User: How can a nanobody grip a largely helical surface where charged side chains lie among small hydrophobic ones? The target is an ester cyclase from Actinomycetota.

Target: MSFEGNEIRDLVHCLYAAIDRNDRATLEAVVSQRVVVEVGGGGPVGWHEWIGRLDEFFTAFPDGRHELDEVLVDGSHGVSRCRFVGTHTGPFRGIAPTGKPVSVAGIHIDRFQGDMLVTHRGQLDMHGLYQQLQGE

Starting nanobody: EVQLVESGGGLVQPGGSLTLSCAASGFTIENYMMAWYRQAPGKKRELVAFILIFGRAKYMDSVKGRFTISRDNAKNSVYLQMNSLRAEDTAVYYCAADDYGTKDYSWGQGTLVTVSS

Folding the sequences together gives this model.
């Protein structure tokens, strides 16, 4: 792994640690305000809407975190295969707290320009999340 | 077992300079993101600067251009050079370490910086 690959890996870990902590100051330091976020099929959104989604997840899963099972680097891109894990203890999109643990698979592709995240794309298994909240 | 010990705080005139040091023991900082936070009386603890594992430094706007964070892995230490100090920089300064494995930082005890004429 090249020196530049080490920096991208470092930034990826920093990014998800900041997301998991809902650490706005760190996010502002490593994420471009012009970031393009496209996670799932709803089309791209910007910083403001993305922060709202992070706040929503933090409210519902305050102990939530991304377990980064694999991090691959190619140039300015970091690719993370992950699991979002947490406990459903706050309201989430009309669902009252269930107390259920969740483990939700995801893949993200994060592109950096210099040391700033400029695109955050991927998929989180939202269908699986809803099934975990409904079932046993 | 894990300890972070800050030093170098004190009383300084506006416009003056200080260098804060943070010595780590019980672990090596080589694989840790290191940060400085500060807490003024009656305020929340706030991020000042951080330095990533491979040396890239980031600064909050309020200190950019005046403060410099650095790491010396061989001495297991992190530094904060503070120049052009202002009254609003008065705070207890804390060193923090993050290995990305938990949601919480490891924290030092803090060192007081007072900027007053």
């Amino acid at each position: 792994m090249s020196f530049e690959g080490n920096e991208i890996r470092d930034l990826v870990h920093c990014l998800y640690a900041a997301i998991d902590r809902n650490d706005r100051a760190t996010l502002e330091a490593v994420v471009s305000q012009r970031v393009v976020v496209e996670v799932g099929g709803g089309g791209p959104v910007g910083w403001h809407e993305w922060i709202g989604r992070l706040d929503e997840f933090f409210t519902a899963f305050p102990d939530g975190r991304h377990e980064l099972d694999e991090v691959l680097v190619d140039g300015s891109h970091g690719v993370s295969r992950c699991r979002f894990v947490g406990t459903h203890t706050g309201p989430f999109r009309g669902i009252a707290p269930t107390g259920k643990p969740v483990s939700v698979a995801g893949i993200h592709i994060d592109r950096f320009q210099g040391d700033m995240l400029v695109t955050h794309r991927g998929q989180l298994d939202m269908h699986g999340l809803y099934q975990q909240l409904q079932g046993e | 077992e894990v300890q972070l010990v800050e030093s170098g705080g004190g009383l300084v005139q506006p416009g003056g300079s200080l260098t804060l040091s943070c010595a780590a023991s019980g672990f090596t900082i080589e694989n840790y993101m290191m940060a400085w936070y500060r807490q003024a009386p009656g305020k929340k603890r706030e991020l000042v600067a951080f330095i990533l594992i491979f040396g890239r430094a980031k600064y909050m706007d309020s200190v950019k251009g005046r403060f410099t964070i650095s790491r010396d892995n061989a001495k297991n230490s992190v530094y904060l050079q503070m120049n052009s100090l202002r009254a609003e920089d008065t705070a207890v300064y804390y060193c923090a370490a993050d290995d990305y494995g938990t949601k919480d930082y490891s924290w030092g005890q803090g060192t007081l910086v007072t900027v007053s004429s």

Model: It has to cover nonpolar surface while leaving charges with partners or water. The structures and binding outcomes here are all computed, not measured. Numbering runs sequentially along each chain, without an antibody scheme, and each nanobody mutant is compared with the parent sequence, the best so far.

User: In CDR2, Phe54 touches target Asn6 and Asp10, while Arg56 forms salt bridges with target Glu7 and Asp115. What does Phe54Tyr + Arg56His do?

Model: It is predicted to improve binding and becomes the parent sequence. Tyr54 keeps the same contacts; His56 meets target Phe3 and hydrogen-bonds to Asp115. Neither mutation can be credited alone.

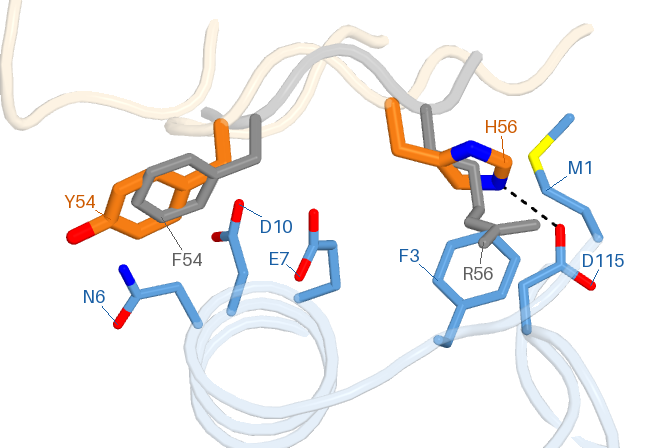
Phe54Tyr + Arg56His near target Asp10 and Asp115, with old side chains gray, new ones orange and target residues blue. Dashes in these pictures mark polar contacts in a single prediction; the text follows the consensus of the predictions, so the two can differ.

User: What if His56Ile replaces that ring beside target Phe3 and Asp115?

Model: A large improvement is predicted, and the mutation is carried forward. Ile56 loses the hydrogen bond but touches target Glu7 and Leu11 as well. Nonpolar packing probably matters more here than polar pairing.

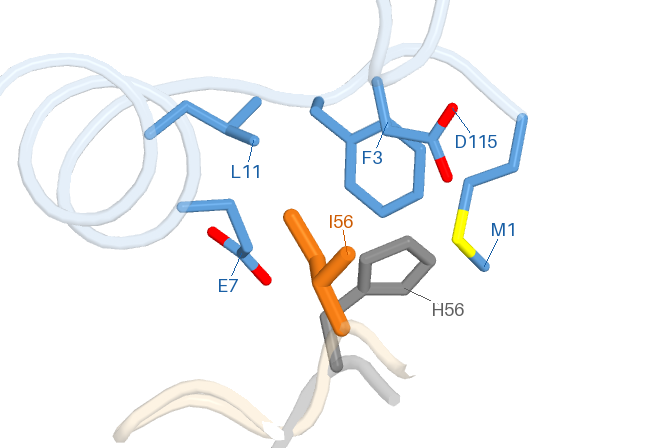
His56Ile beside target Phe3, Glu7, Leu11 and Asp115.

User: In CDR3, Thr102 hydrogen-bonds through its backbone to target Arg21. How does Thr102Gln fare?

Model: It is predicted to be neutral, so the parent sequence stays. Gln102 makes the same bond, which presumably depends little on the side chain.

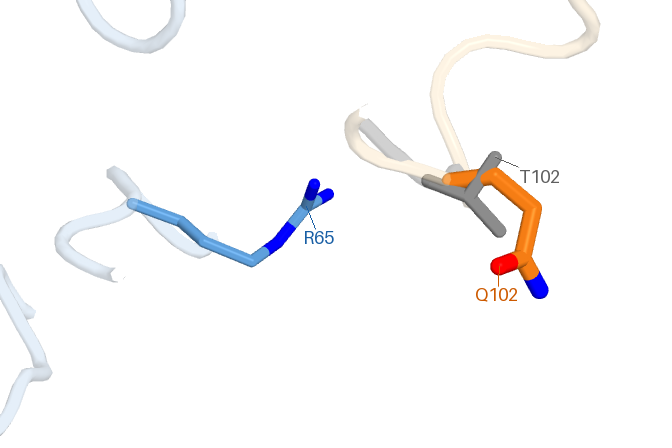
Thr102Gln near target Arg65.

User: Lys58 in CDR2 touches target Val30, hydrogen-bonds to the backbones of Ala29 and Asp115, and pairs with Asp115's charge. What about Lys58Tyr?

Model: It is predicted to impair binding severely. Tyrosine reaches target Leu11 and keeps the Asp115 backbone bond, but loses the salt bridge and the Ala29 bond. Extra packing apparently cannot replace them.

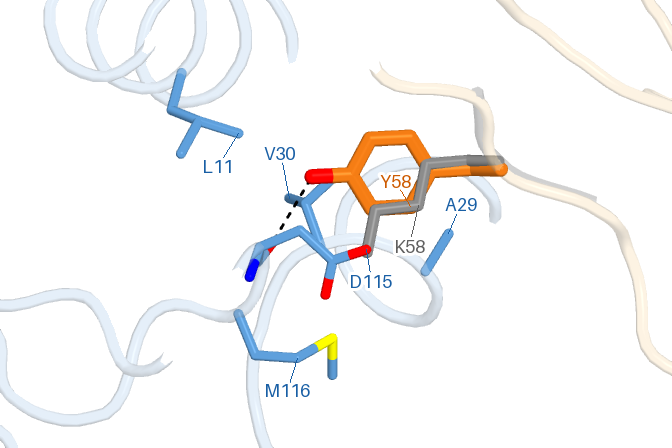
Lys58Tyr among target Leu11, Ala29, Val30 and Asp115.

User: And Lys58Asn, at that same position between target Ala29 and Asp115?

Model: This is predicted to be highly deleterious. No reliable bound arrangement emerges, so its contacts are unknown. Like tyrosine, asparagine lacks the positive charge that may anchor this position.

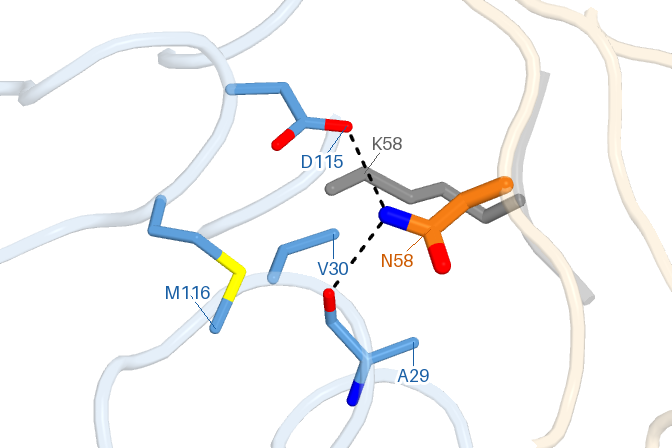
Lys58Asn with target Ala29, Val30 and Asp115.

User: Tyr105 in CDR3 rests against target Arg21. What comes of Tyr105Glu?

Model: It is predicted to be harmless, but is not kept. Glutamate finds no stable partner, and binder Lys103 loses contacts with target Asp20 and Arg21. The contacts don't explain why this costs so little.

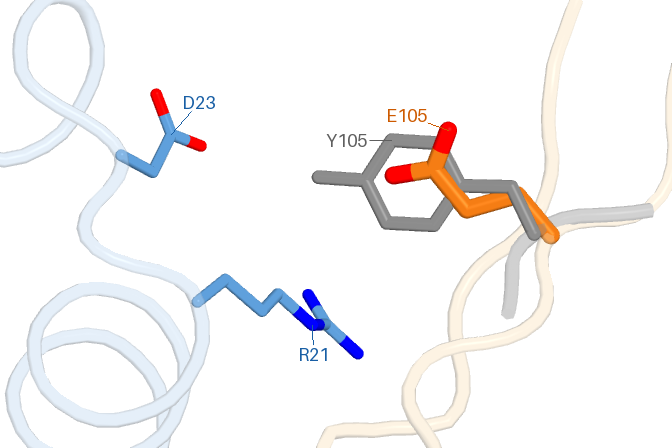
Tyr105Glu near target Arg21 and Asp23.

User: Phe50 in CDR2 covers target Cys14, Thr26, Ala29 and Val30, and Tyr54 meets target Asn6 and Asp10. What about Phe50Gly + Tyr54Asp?

Model: The pair is predicted to be very harmful, and the complex cannot be modelled with confidence. Stripping a ring from the hydrophobic patch could be responsible, as could placing an acid beside target Asp10.

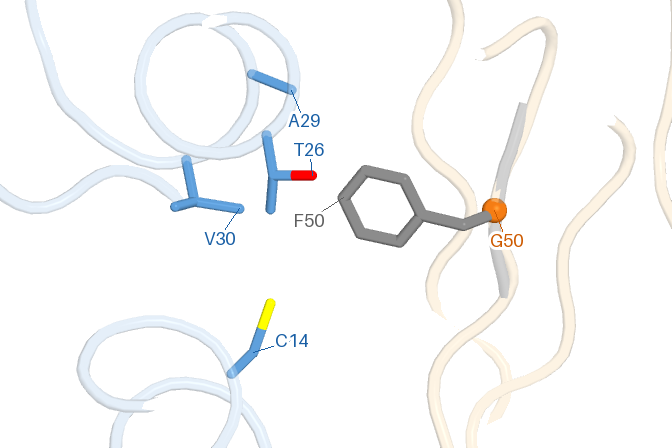
Phe50Gly, with the mutant overlaid on the parent's pose, near target Cys14, Thr26, Ala29 and Val30.

User: Gly101 in CDR3 has no consistent target contact. Does Gly101Glu change anything?

Model: Binding is predicted to be essentially unchanged, and the parent sequence stands. Glu101 hydrogen-bonds to target Arg65, but through its backbone, so the new charge seems to contribute little.

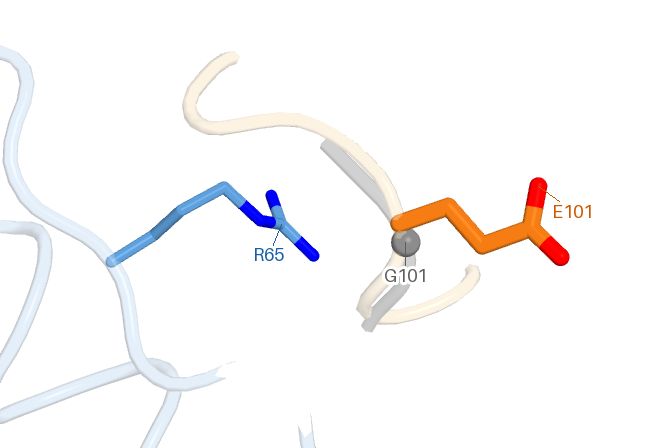
Gly101Glu beside target Arg65.

User: Also in CDR3, Asp98 forms a salt bridge with target Arg21, while Tyr100 hydrogen-bonds to target Asp10 and touches His13 and Cys14. What does Asp98Leu + Tyr100Arg do?

Model: Together they are predicted to be neutral and are not adopted. Leu98 grazes target Ala17, Arg100 retains only His13, and binder Lys103 gains a salt bridge to target Asp20. Gains and losses may cancel.

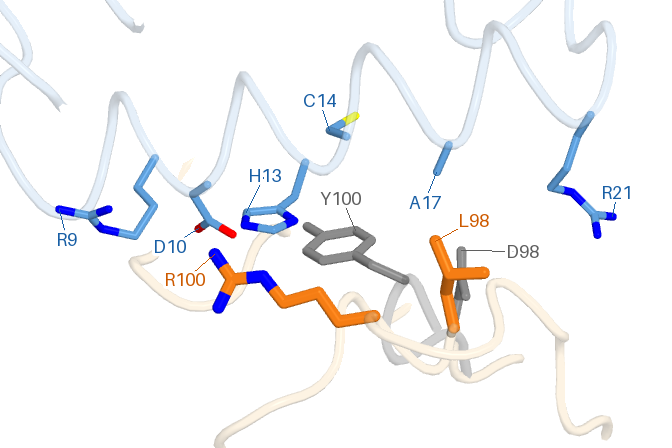
Asp98Leu + Tyr100Arg near target Asp10, His13, Ala17 and Arg21.

User: Leu52 in CDR2 sits against target Asp10, Leu11 and Cys14. How about Leu52Phe?

Model: It is predicted to impair binding sharply. Phenylalanine touches the same residues, so contacts alone give little explanation; the ring may fit this spot poorly.

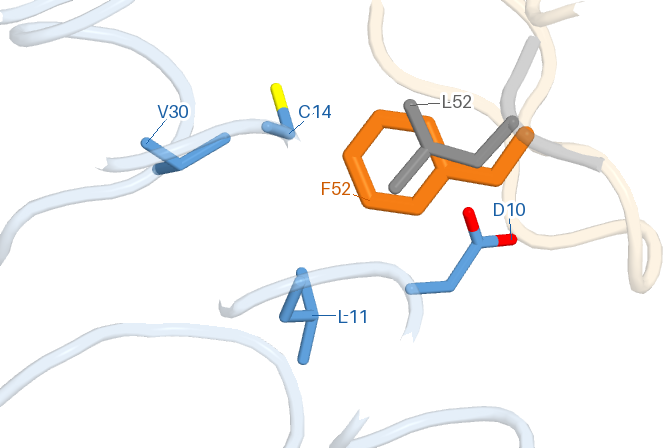
Leu52Phe against target Asp10, Leu11 and Cys14.

User: Lys103 in CDR3 hydrogen-bonds to target Arg21 and the backbones of Asp20, Pro62 and Gly64, while Tyr54 lies against target Asn6 and Asp10. What of Tyr54Ser + Lys103Leu?

Model: This mutant is predicted to be deleterious. Ser54 trades target Asn6 for Glu7 and adds a bond to Asp10. Leu103 touches target Asp63 but keeps only the Arg21 bond. Losing either the ring or the amine could explain it.

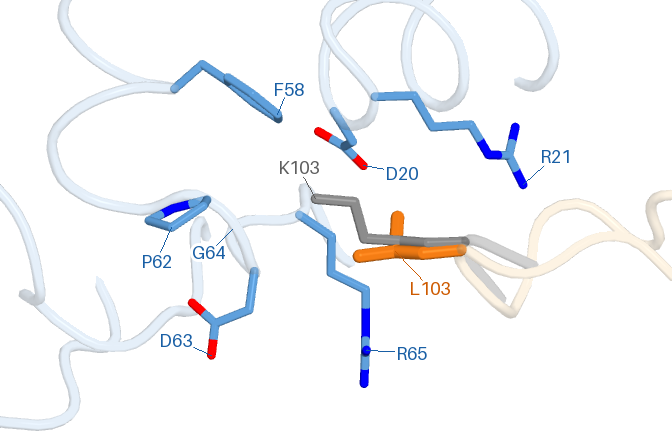
Lys103Leu near target Asp20, Arg21, Pro62, Asp63 and Gly64.

User: And Tyr54Ile alone, replacing the ring at target Asn6 and Asp10?

Model: It is predicted to be strongly harmful. Ile54 keeps the backbone bond to target Asp10 but exchanges Asn6 for Glu7. A flat ring may suit this helix surface better than a branched chain.

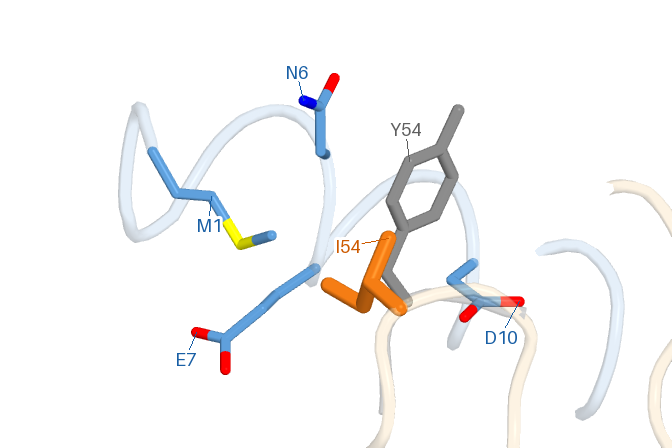
Tyr54Ile beside target Asn6, Glu7 and Asp10.

User: Tyr100 bonds to target Asp10 and leans on His13 and Cys14. What happens with Tyr100Phe?

Model: The swap is predicted to be harmless, though it is not retained. The ring still meets target His13 and Cys14 and adds Ala17, suggesting that the hydroxyl's bond is dispensable.

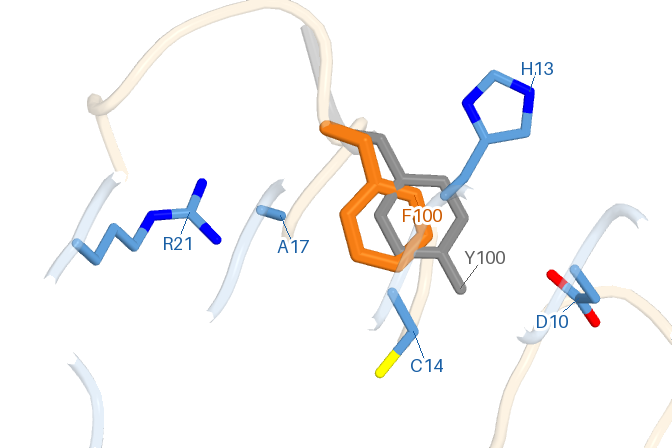
Tyr100Phe near target Asp10, His13, Cys14 and Ala17.

User: Phe50 and Leu52 together cover target residues including Leu11, Cys14 and Val30. What about Phe50Met + Leu52Gly?

Model: It is predicted to impair binding greatly, with no dependable placement of the nanobody. Lost hydrophobic bulk is a likely cause, though this mutant cannot separate the two mutations.

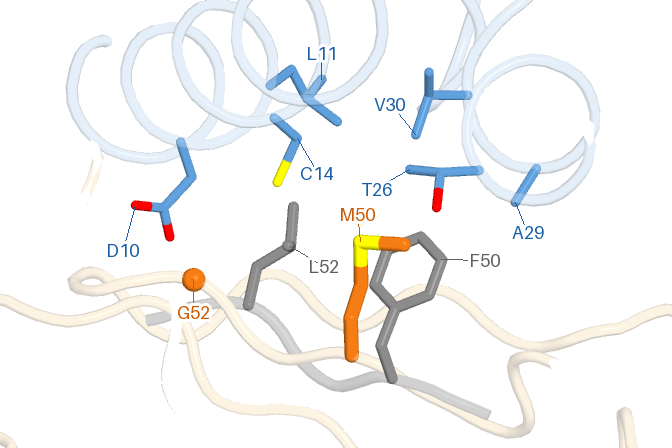
Phe50Met + Leu52Gly with target Leu11, Cys14, Thr26 and Val30.

User: Asp98 pairs with target Arg21. How does Asp98Leu fare by itself?

Model: It is predicted to be beneficial and joins the parent sequence. Leu98 only brushes target Ala17 and Arg21, but binder Ile53 and Tyr100 gain contacts with target Asp10, and binder Lys103 reaches Ala17. The benefit may be indirect, through resettling of the loops, and Tyr100Arg probably offsets it in the double mutant.

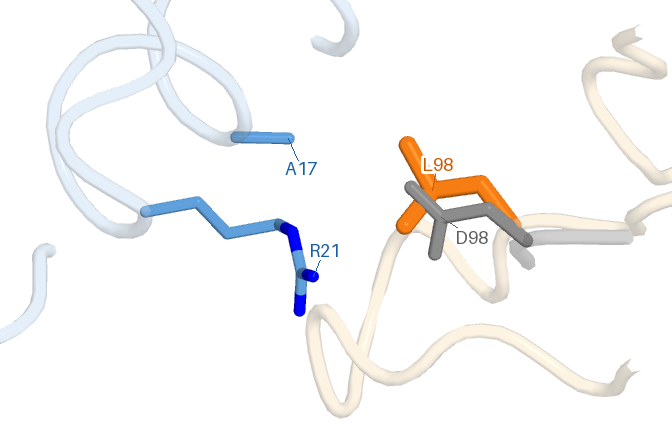
Asp98Leu near target Ala17 and Arg21.

User: What does Leu52Gly do alone, where leucine meets target Asp10, Leu11 and Cys14?

Model: It is predicted to be severely deleterious. Gly52 scarcely reaches target Asp10, and binder Phe50 loses target Thr26 and Ala29. New contacts elsewhere, including binder Tyr37 with target Asp23, apparently cannot make up for the gap.

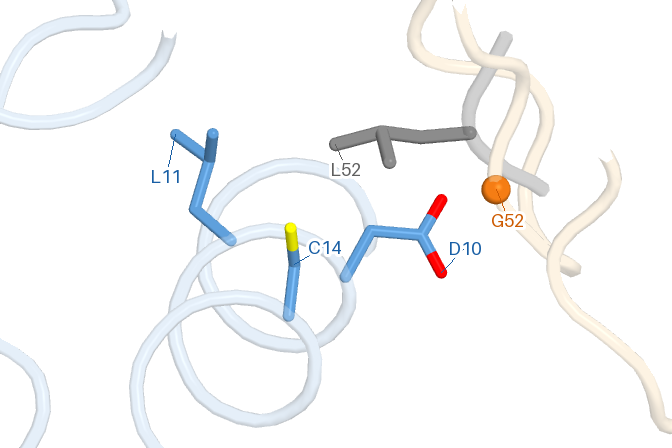
Leu52Gly beside target Asp10, Leu11 and Cys14.

User: Which design comes out best overall?

Model: The one carrying Phe54Tyr + Arg56Ile + Asp98Leu, which is predicted to bind far better than the starting nanobody.

Final sequence: EVQLVESGGGLVQPGGSLTLSCAASGFTIENYMMAWYRQAPGKKRELVAFILIYGIAKYMDSVKGRFTISRDNAKNSVYLQMNSLRAEDTAVYYCAALDYGTKDYSWGQGTLVTVSS

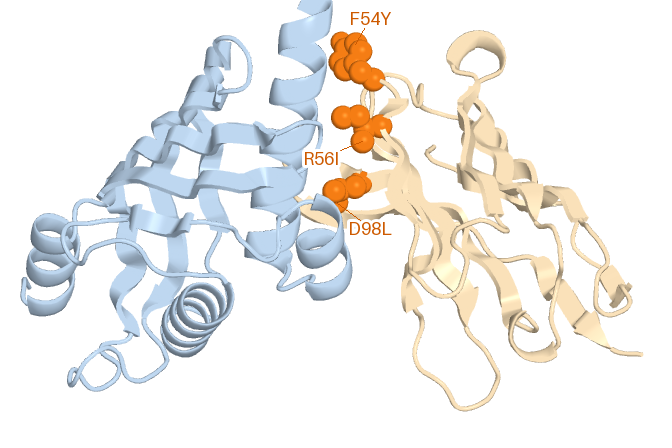
The final complex, with the target pale blue, the binder pale orange and side chains that differ from the start as orange spheres.

User: So what does this target want from a binder?

Model: The predictions favor an interface carried by CDR2. They prefer leucine at 52 against target Leu11 and Cys14, an aromatic ring at 54 beside target Asn6 and Asp10, nonpolar isoleucine at 56 reaching target Leu11, and lysine at 58 pairing with target Asp115. Binder Phe50 covers the patch around target Val30 and probably matters too, although it is never changed alone.

CDR3 looks more tolerant: leucine is favored over aspartate at 98, and the single mutations at 100, 101, 102 and 105 make little difference. The predictions argue against glycine or phenylalanine at 52, isoleucine at 54, and giving up the long, positive side chain at 58.